Redesigning a minibinder against a PAS domain protein

A proline set within a helix lay at the centre of the binding site on this target, a PAS domain-containing protein from Nitrososphaerota. Leucines and a valine surrounded it, with polar residues along one edge.

Target sequence: MSKQNFPVSGIACDLQGTITEFGKGAEELFGYTKEELIGKGNVGMFHIEENLQTLVPLLLKTASEKGEWEDIVELVRKDGSHFKGRLNVKPLMKDGQQIGFMGKTEFVENV

Starting minibinder, 68 residues: NEKLKELQKKYEKKVEKLFNKGIISEEEKDFLFYAVRFYKSINREINEKIFKKLLEFIYKRRLKKLLQ

Here is the predicted structure of the unmutated complex.
Amino acid sequence: MSKQNFPVSGIACDLQGTITEFGKGAEELFGYTKEELIGKGNVGMFHIEENLQTLVPLLLKTASEKGEWEDIVELVRKDGSHFKGRLNVKPLMKDGQQIGFMGKTEFVENV
Amino acid sequence: NEKLKELQKKYEKKVEKLFNKGIISEEEKDFLFYAVRFYKSINREINEKIFKKLLEFIYKRRLKKLLQ
């Protein structure tokens, strides 16, 4: 089995999860274009349903309170395929106020 | 949208009752409030099945902390 190497995915969103930035690495890793998603997509769309219901609110709260959250998580691409990625989430700050989140995803393996 | 607002209020009250009865800690209460509000923010209806999953999730994490 060949190991796929993807560039590190960079995504930003507002406090409600609406995507505001979607980097080239994210396009390659998740299979969406930024034009499809900026202002339209929500970062919850990349998570498996079980995690969206439980883990995702925890990781967002942790990132806001502790300044960072990181773990290996199962994620979903546009074509419906699943993979495990190392997800790092930090609060996105402007003028000392949190205005959203920024996330980076490093590909680990297909599921 | 009015339904999502009412569902959020319903489950926030349930969380408050669990805390007042001493069933959940303050940290667990704060998480559950966040999680209940998160559902409205992503335009999804919270229900009893989901709320049960949230309670099971915090219980599993509570046990994990104790066993470390």

All structures and binding outcomes here were computed, not measured.

The binder's second helix gathered Phe31, Tyr34, Ala35 and Phe38 around that proline, target Pro57. Arg44, in the following loop, paired with target Glu49, and the third helix lay along target Gln53, Thr54, Leu55 and Leu58. Each new design altered the best binder so far, called the working design.

Changing leucine 54 to isoleucine made for a worse predicted binder. Leu54 had rested against target Thr54, but the variant could not be placed reliably. Isoleucine branches closer to the backbone and may have fitted these surroundings less well.

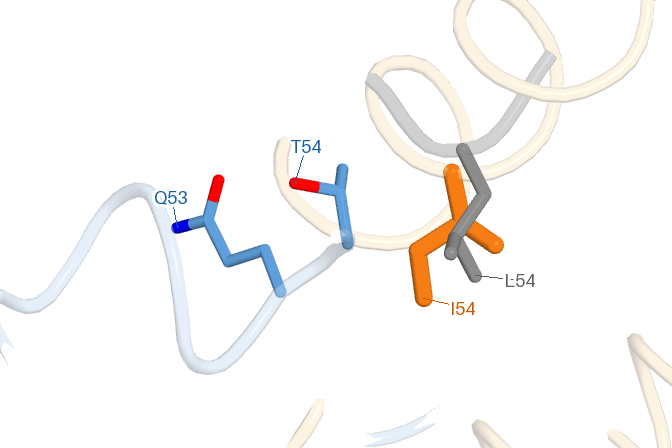
Leucine 54 to isoleucine near target Gln53 and Thr54, with the old side chain gray, the new one orange and target residues blue. Here and below, any dashes link polar atoms that lie close in one sampled model; the text follows the consensus of the predictions, so the two can differ.

For glutamate 16 to isoleucine, isoleucine 50 to valine and lysine 53 to arginine, the prediction was improved binding. Position 16 made no lasting target contact, and position 50 only grazed target Gln53, before and after. Arg53 kept the lysine's hydrogen bond to target Gln53 and also lay against it, as a broad, flat guanidinium group can. That was a plausible but untested source of the gain. All three changes entered the working design.

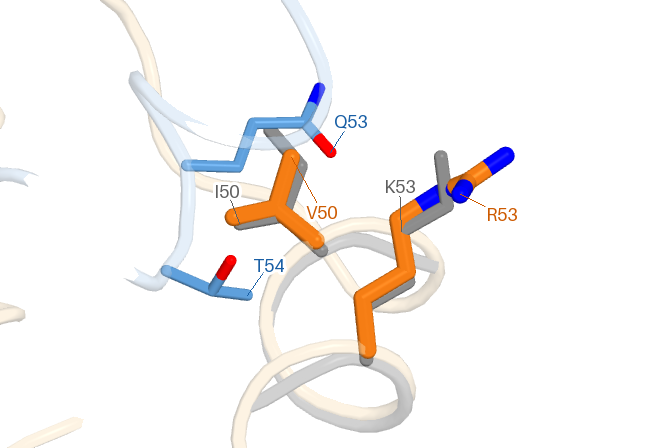
Lysine 53 to arginine and isoleucine 50 to valine, with target Gln53 and Thr54.

Isoleucine 42 to glutamine, phenylalanine 57 to methionine and arginine 61 to leucine were expected to impair binding severely. Ile42 had touched target Leu52, Phe57 had covered target Thr54, Leu55 and Leu58, and Arg61 had also met Leu58. No dependable complex emerged, perhaps because both ends of the nonpolar patch were disturbed.

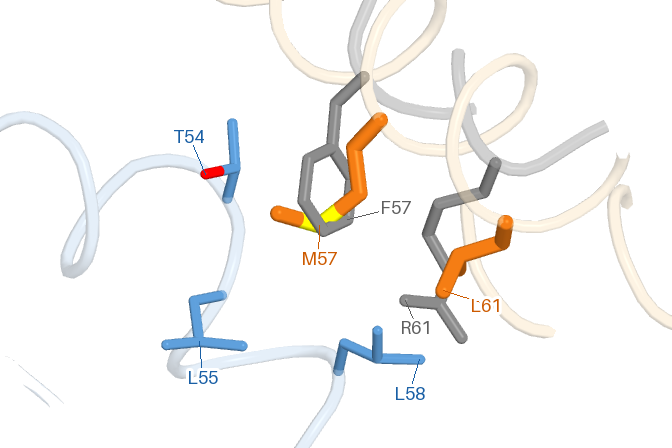
Phenylalanine 57 to methionine and arginine 61 to leucine, with target Thr54, Leu55 and Leu58.

As modelled, isoleucine 42 to arginine, arginine 44 to asparagine and arginine 61 to glutamate greatly impaired recognition of the target. The binder's position became uncertain. Short, neutral asparagine could not reproduce the salt bridge to target Glu49, and the other changes altered the charge at positions that had faced target Leu52 and Leu58.

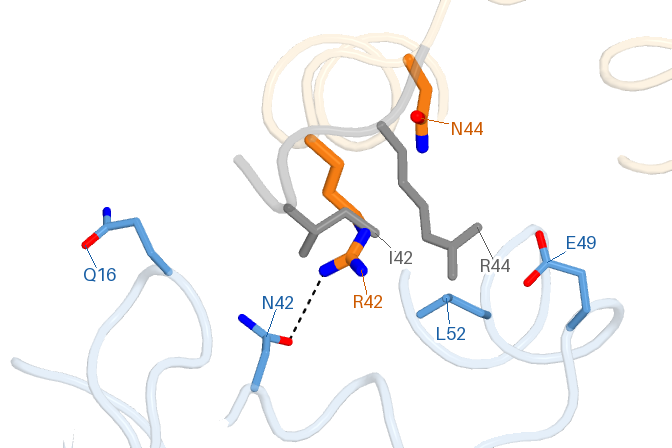
Isoleucine 42 to arginine and arginine 44 to asparagine, with target Gln16, Asn42, Glu49 and Leu52.

Valine 50 to tyrosine with lysine 65 to arginine enhanced predicted affinity. Val50 had scarcely reached target Gln53, whereas the larger tyrosine settled against it. Neither residue at 65 held a target contact, so the ring seemed the likelier contributor. Both changes were carried forward.

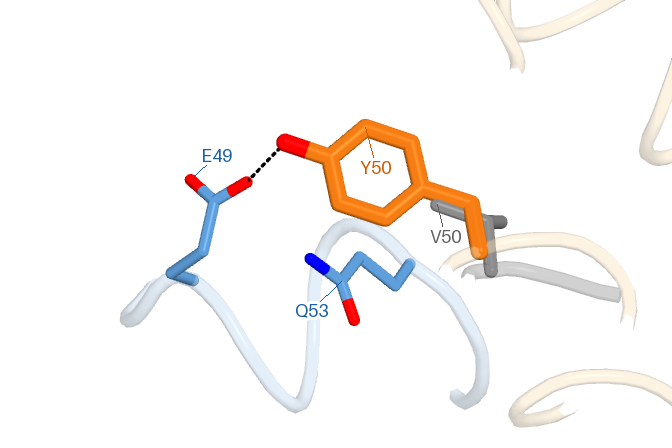
Valine 50 to tyrosine, with target Glu49 and Gln53.

Phenylalanine 38 to lysine with arginine 53 to lysine made for a far worse predicted binder. Phe38 had spanned target Leu52, Val56, Pro57 and Leu60. Now the binder sat differently, and neither lysine engaged the target steadily. Since Lys53 had formed a hydrogen bond in the starting design, suspicion fell mainly on offering a charge to the nonpolar patch.

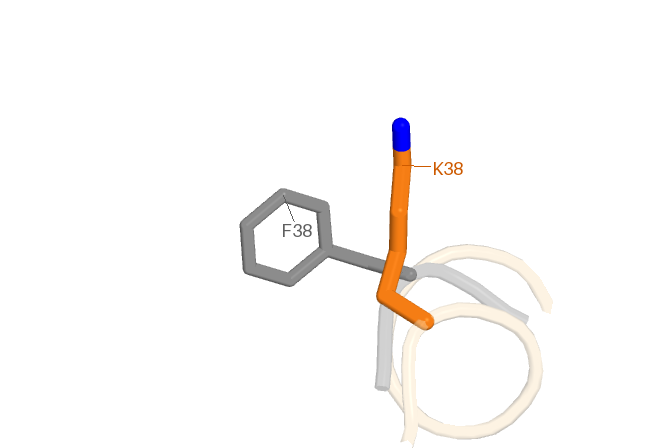
Phenylalanine 38 to lysine, with the old binder laid onto the new pose.

The calculation for tyrosine 34 to phenylalanine and arginine 61 to tyrosine indicated impaired binding. Phe34 still met target Pro57, Leu60 and Lys61, Tyr61 still met target Leu58, and binder Tyr39 even gained a hydrogen bond to target Glu49. The contacts did not explain the decline.

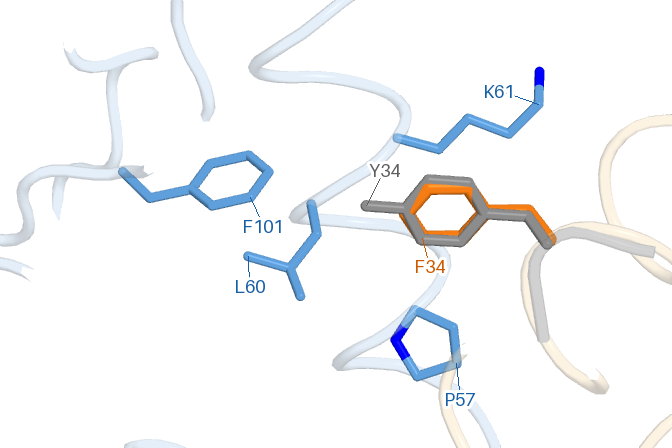
Tyrosine 34 to phenylalanine, with target Pro57, Leu60, Lys61 and Phe101.

Phenylalanine 38 to methionine, tyrosine 50 to histidine and arginine 61 to lysine were predicted to weaken binding sharply. No trustworthy arrangement was found. Flexible methionine may have been a poor substitute for a rigid ring beside target Pro57, although the changes facing target Gln53 and Leu58 could also have mattered.

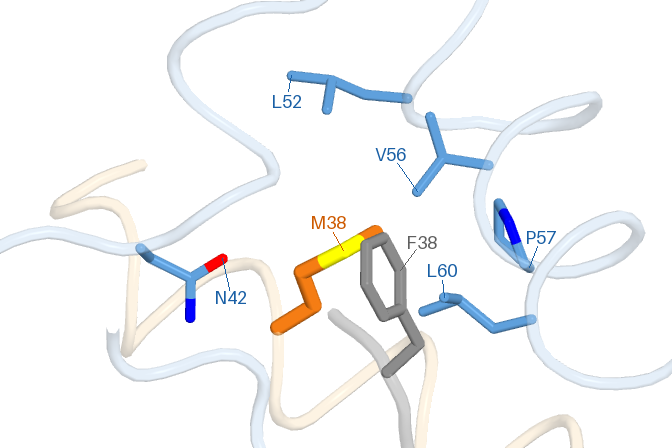
Phenylalanine 38 to methionine, with target Leu52, Val56, Pro57 and Leu60.

Per the model, phenylalanine 38 to tyrosine alone greatly impaired recognition. The ring stayed on target Pro57 and Leu60 but lost Leu52 and Val56. Burying a hydroxyl without a hydrogen-bond partner is costly, and this version of the binder apparently could not accommodate the extra group.

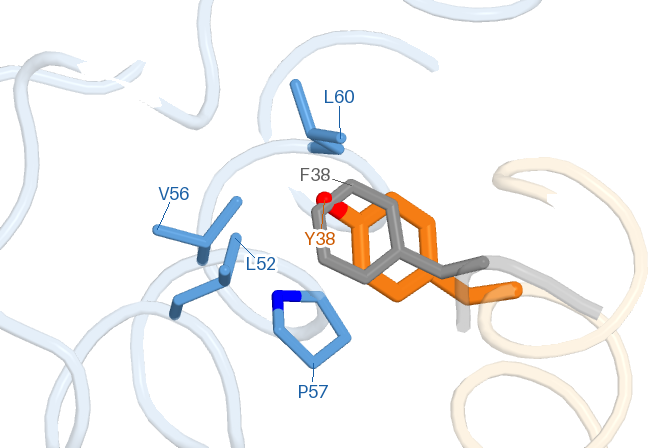
Phenylalanine 38 to tyrosine, with target Leu52, Val56, Pro57 and Leu60.

Phenylalanine 31 to isoleucine with phenylalanine 57 to histidine reduced computed affinity steeply. From separate helices, the two rings had converged on target Leu58, with Phe31 also touching target Pro57 and Phe57 touching target Thr54. The variant had no convincing placement, suggesting that one or both positions needed a large nonpolar surface.

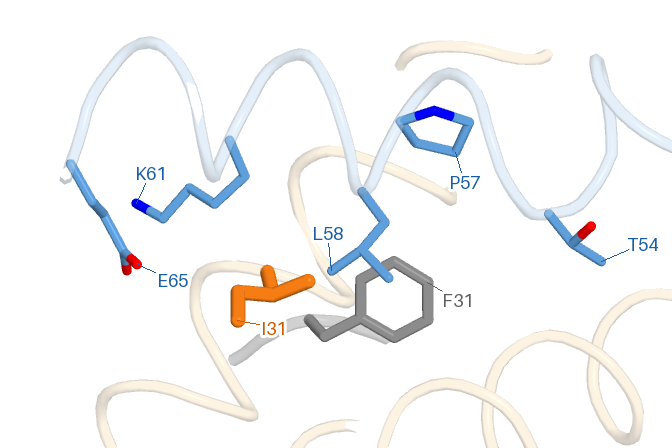
Phenylalanine 31 to isoleucine, with target Thr54, Pro57, Leu58 and Lys61.

Serine 41 to lysine, arginine 44 to lysine and arginine 53 to lysine made for a much poorer binder in the prediction. The original residues had contacted target Gln16, Glu49 and Gln53, respectively, and the new complex was too uncertain to interpret. Lysine preserves arginine's charge but not its hydrogen-bonding geometry, and it is much longer than serine, so either difference might have hurt.

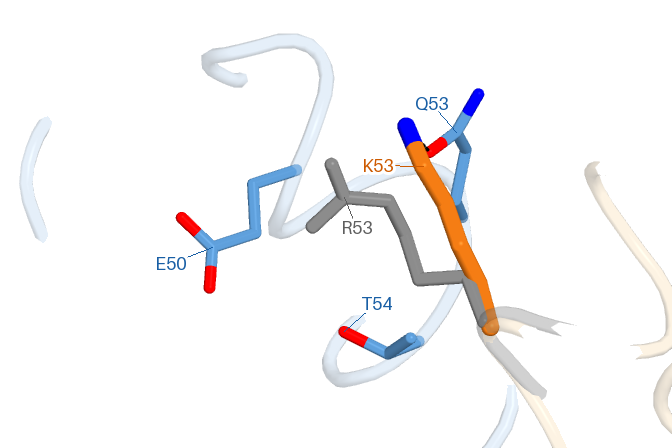
Arginine 53 to lysine, with target Glu50, Gln53 and Thr54.

When leucine 54 to isoleucine was tried again, the model reported improved binding. Ile54 touched target Thr54 as leucine had, while binder Tyr39 gained a hydrogen bond to target Glu49. The change was kept. Binder positions 50 and 53 had both changed since the first attempt, so the new neighbours may have accounted for the reversal.

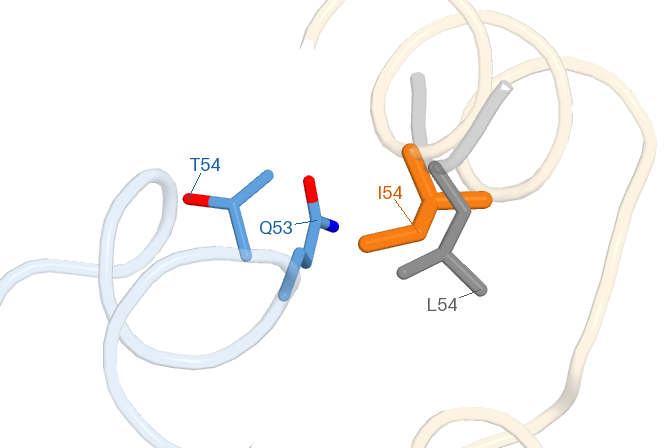
Leucine 54 to isoleucine, with target Gln53 and Thr54.

Serine 25 to proline, tyrosine 39 to leucine and tyrosine 50 to valine were predicted to improve binding, and became part of the working design. Leu39 and Val50 both lay against target Gln53, but Tyr39's hydrogen bonds to target Glu49 and Gln53 were gone. Binder Arg53 and Ile54 also lost their packing against target Gln53 and Thr54, respectively. These contacts left the gain unexplained, though Pro25, which had no steady target contact, may have stiffened its loop.

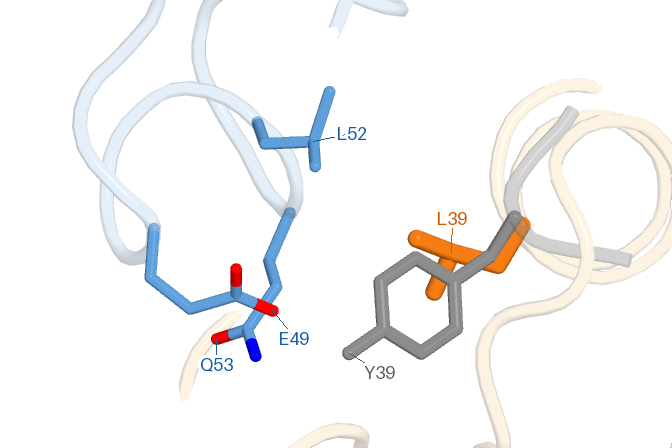
Tyrosine 39 to leucine, with target Glu49, Leu52 and Gln53.

According to the model, arginine 37 to lysine, phenylalanine 38 to tyrosine and arginine 61 to glutamate badly impaired recognition. The binder found no reliable seat. Arg37 had made no lasting target contact, which pointed toward the hydroxyl at 38 or the negative charge at 61, without distinguishing them.

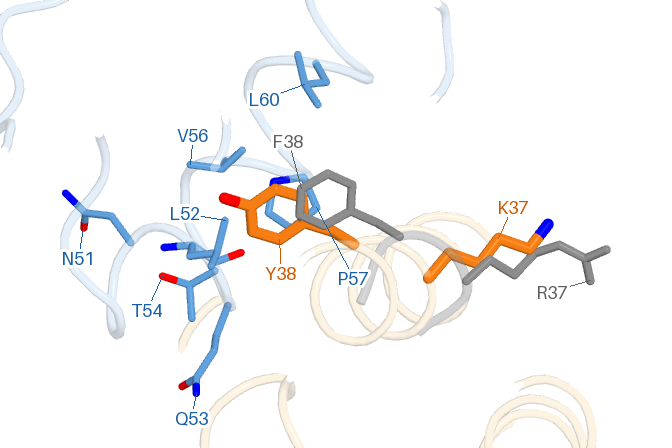
Phenylalanine 38 to tyrosine and arginine 37 to lysine, laid onto the earlier pose near target Leu52, Val56, Pro57 and Leu60.

Arginine 44 to methionine, arginine 53 to glutamate and arginine 61 to isoleucine greatly reduced predicted affinity. Met44 touched target Gln53, but the salt bridge to target Glu49 was lost. Glu53 only brushed target Gln53 and Thr54, without the former hydrogen bond, and Ile61 hardly reached target Leu58. The arginines' length and charge both seemed useful here.

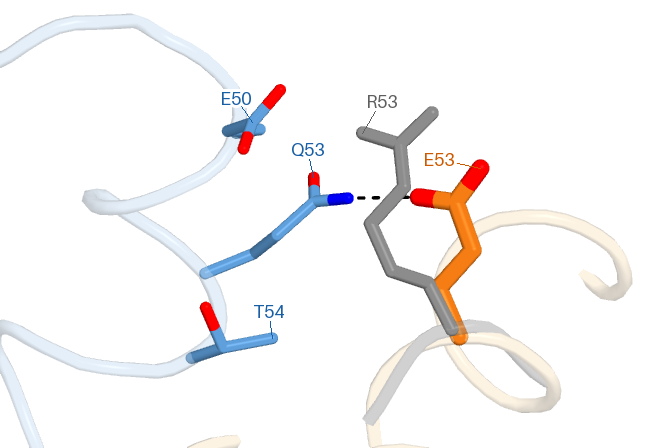
Arginine 53 to glutamate, with target Glu50, Gln53 and Thr54.

Repeating phenylalanine 38 to tyrosine on its own made for an essentially unchanged predicted binder. This time the ring reached target Leu52 and Val56 as well as Pro57 and Leu60. The intervening changes, perhaps the smaller Leu39 next door, may have made room for the hydroxyl. The working design retained Phe38.

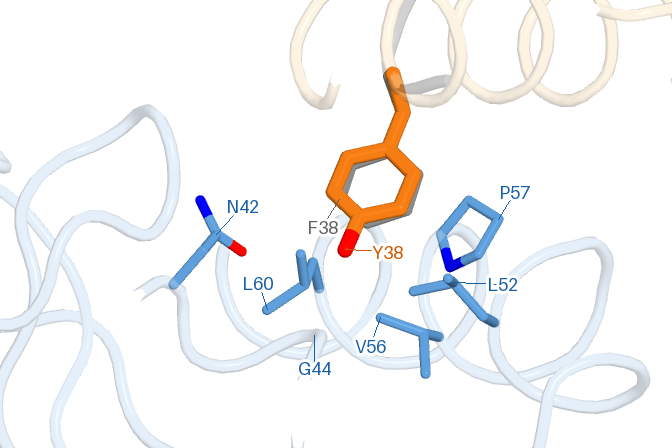
Phenylalanine 38 to tyrosine, with target Asn42, Leu52, Val56, Pro57 and Leu60.

For phenylalanine 38 to tyrosine, lysine 40 to valine and arginine 61 to glutamate, the computed result was severely impaired binding. Glu61 left target Leu58 for a hydrogen bond to target Trp69, and the binder shifted. Tyr38 held only target Pro57, Phe31 and Tyr34 both lost that proline, and Tyr34 also lost target Leu60. New salt bridges, from binder Glu27 to target Lys66 and binder Arg53 to target Glu50, evidently did not compensate.

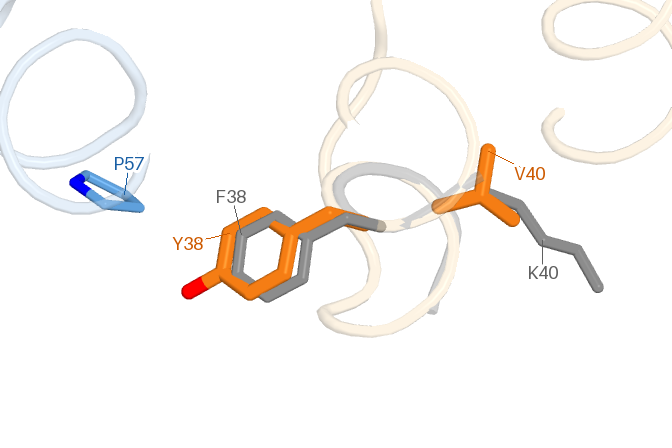
Phenylalanine 38 to tyrosine and lysine 40 to valine near target Pro57, with the old binder laid onto the new pose.

Phenylalanine 38 to tyrosine and lysine 40 to valine, with Arg61 left in place, made little difference to predicted binding and were not adopted. Tyr38 covered the same patch as Phe38, and position 40 stayed off the target. This comparison isolated Glu61 as the cause of the previous design's decline, possibly because a shorter, acidic side chain could not lie along target Leu58 as arginine did.

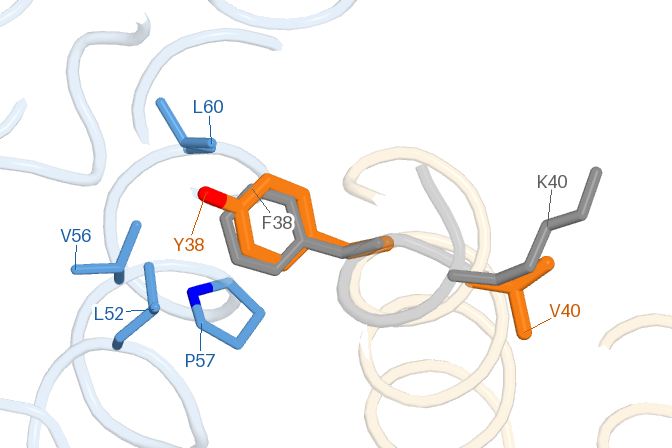
Phenylalanine 38 to tyrosine and lysine 40 to valine, with target Leu52, Val56, Pro57 and Leu60.

In the model, alanine 35 to serine, phenylalanine 57 to glutamine and arginine 61 to lysine strongly impaired recognition. Ala35 had sat against target Pro57, Phe57 across target Thr54, Leu55 and Leu58, and Arg61 on Leu58. No credible complex remained, consistent with polar replacements suiting this largely nonpolar surface poorly, though no single change could be blamed.

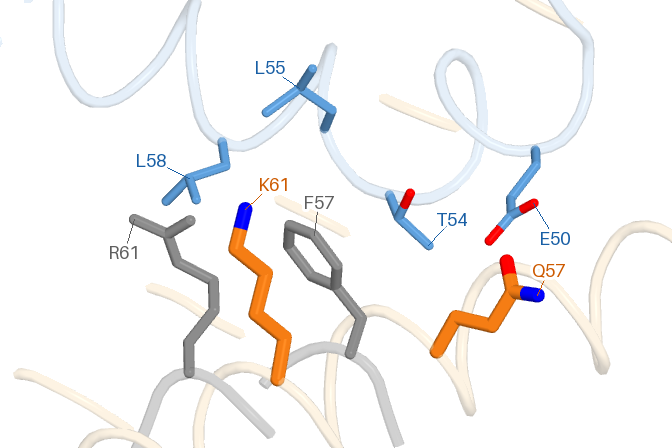
Phenylalanine 57 to glutamine and arginine 61 to lysine, laid onto the earlier pose near target Glu50, Thr54, Leu55 and Leu58.

The best design overall was the one that introduced Pro25 and Leu39. It also differed from the start in carrying Ile16, Val50, Arg53, Ile54 and Arg65. Its predicted binding was far better than the starting binder's, and its interface was modelled with confidence.

Final sequence: NEKLKELQKKYEKKVIKLFNKGIIPEEEKDFLFYAVRFLKSINREINEKVFKRILEFIYKRRLKRLLQ

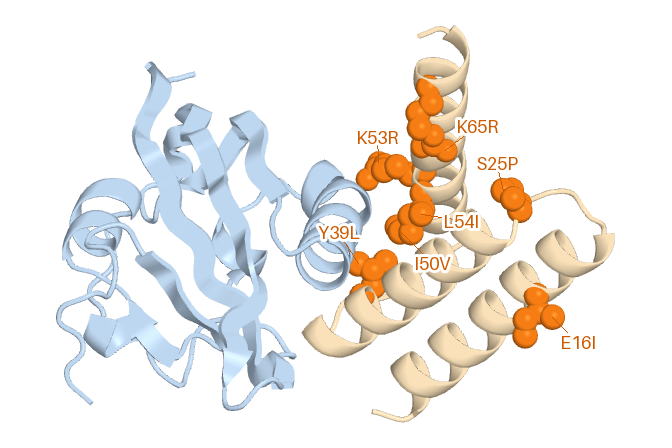
The final complex, with the target pale blue, the binder pale orange and side chains that differ from the start as orange spheres.

The predictions favored a binder that covered target Pro57 and its nonpolar neighbours with aromatic rings at 31, 34, 38 and 57, alongside a small Ala35 and with Ile42 on target Leu52. Phenylalanine was the safest choice at 38, where tyrosine was tolerated only in the later background. Around this core they favored arginines, at 44 to pair with target Glu49, at 53 to hydrogen-bond with target Gln53, and at 61 to lie on target Leu58. Aliphatic side chains at 39 and 50 sufficed against target Gln53, while the value of isoleucine at 54 depended on the rest of the binder.

The clearest thing to avoid was glutamate at 61. Designs that put charged or polar side chains in the nonpolar core, or replaced the interface arginines, were also disfavored, although that evidence came mostly from combined changes.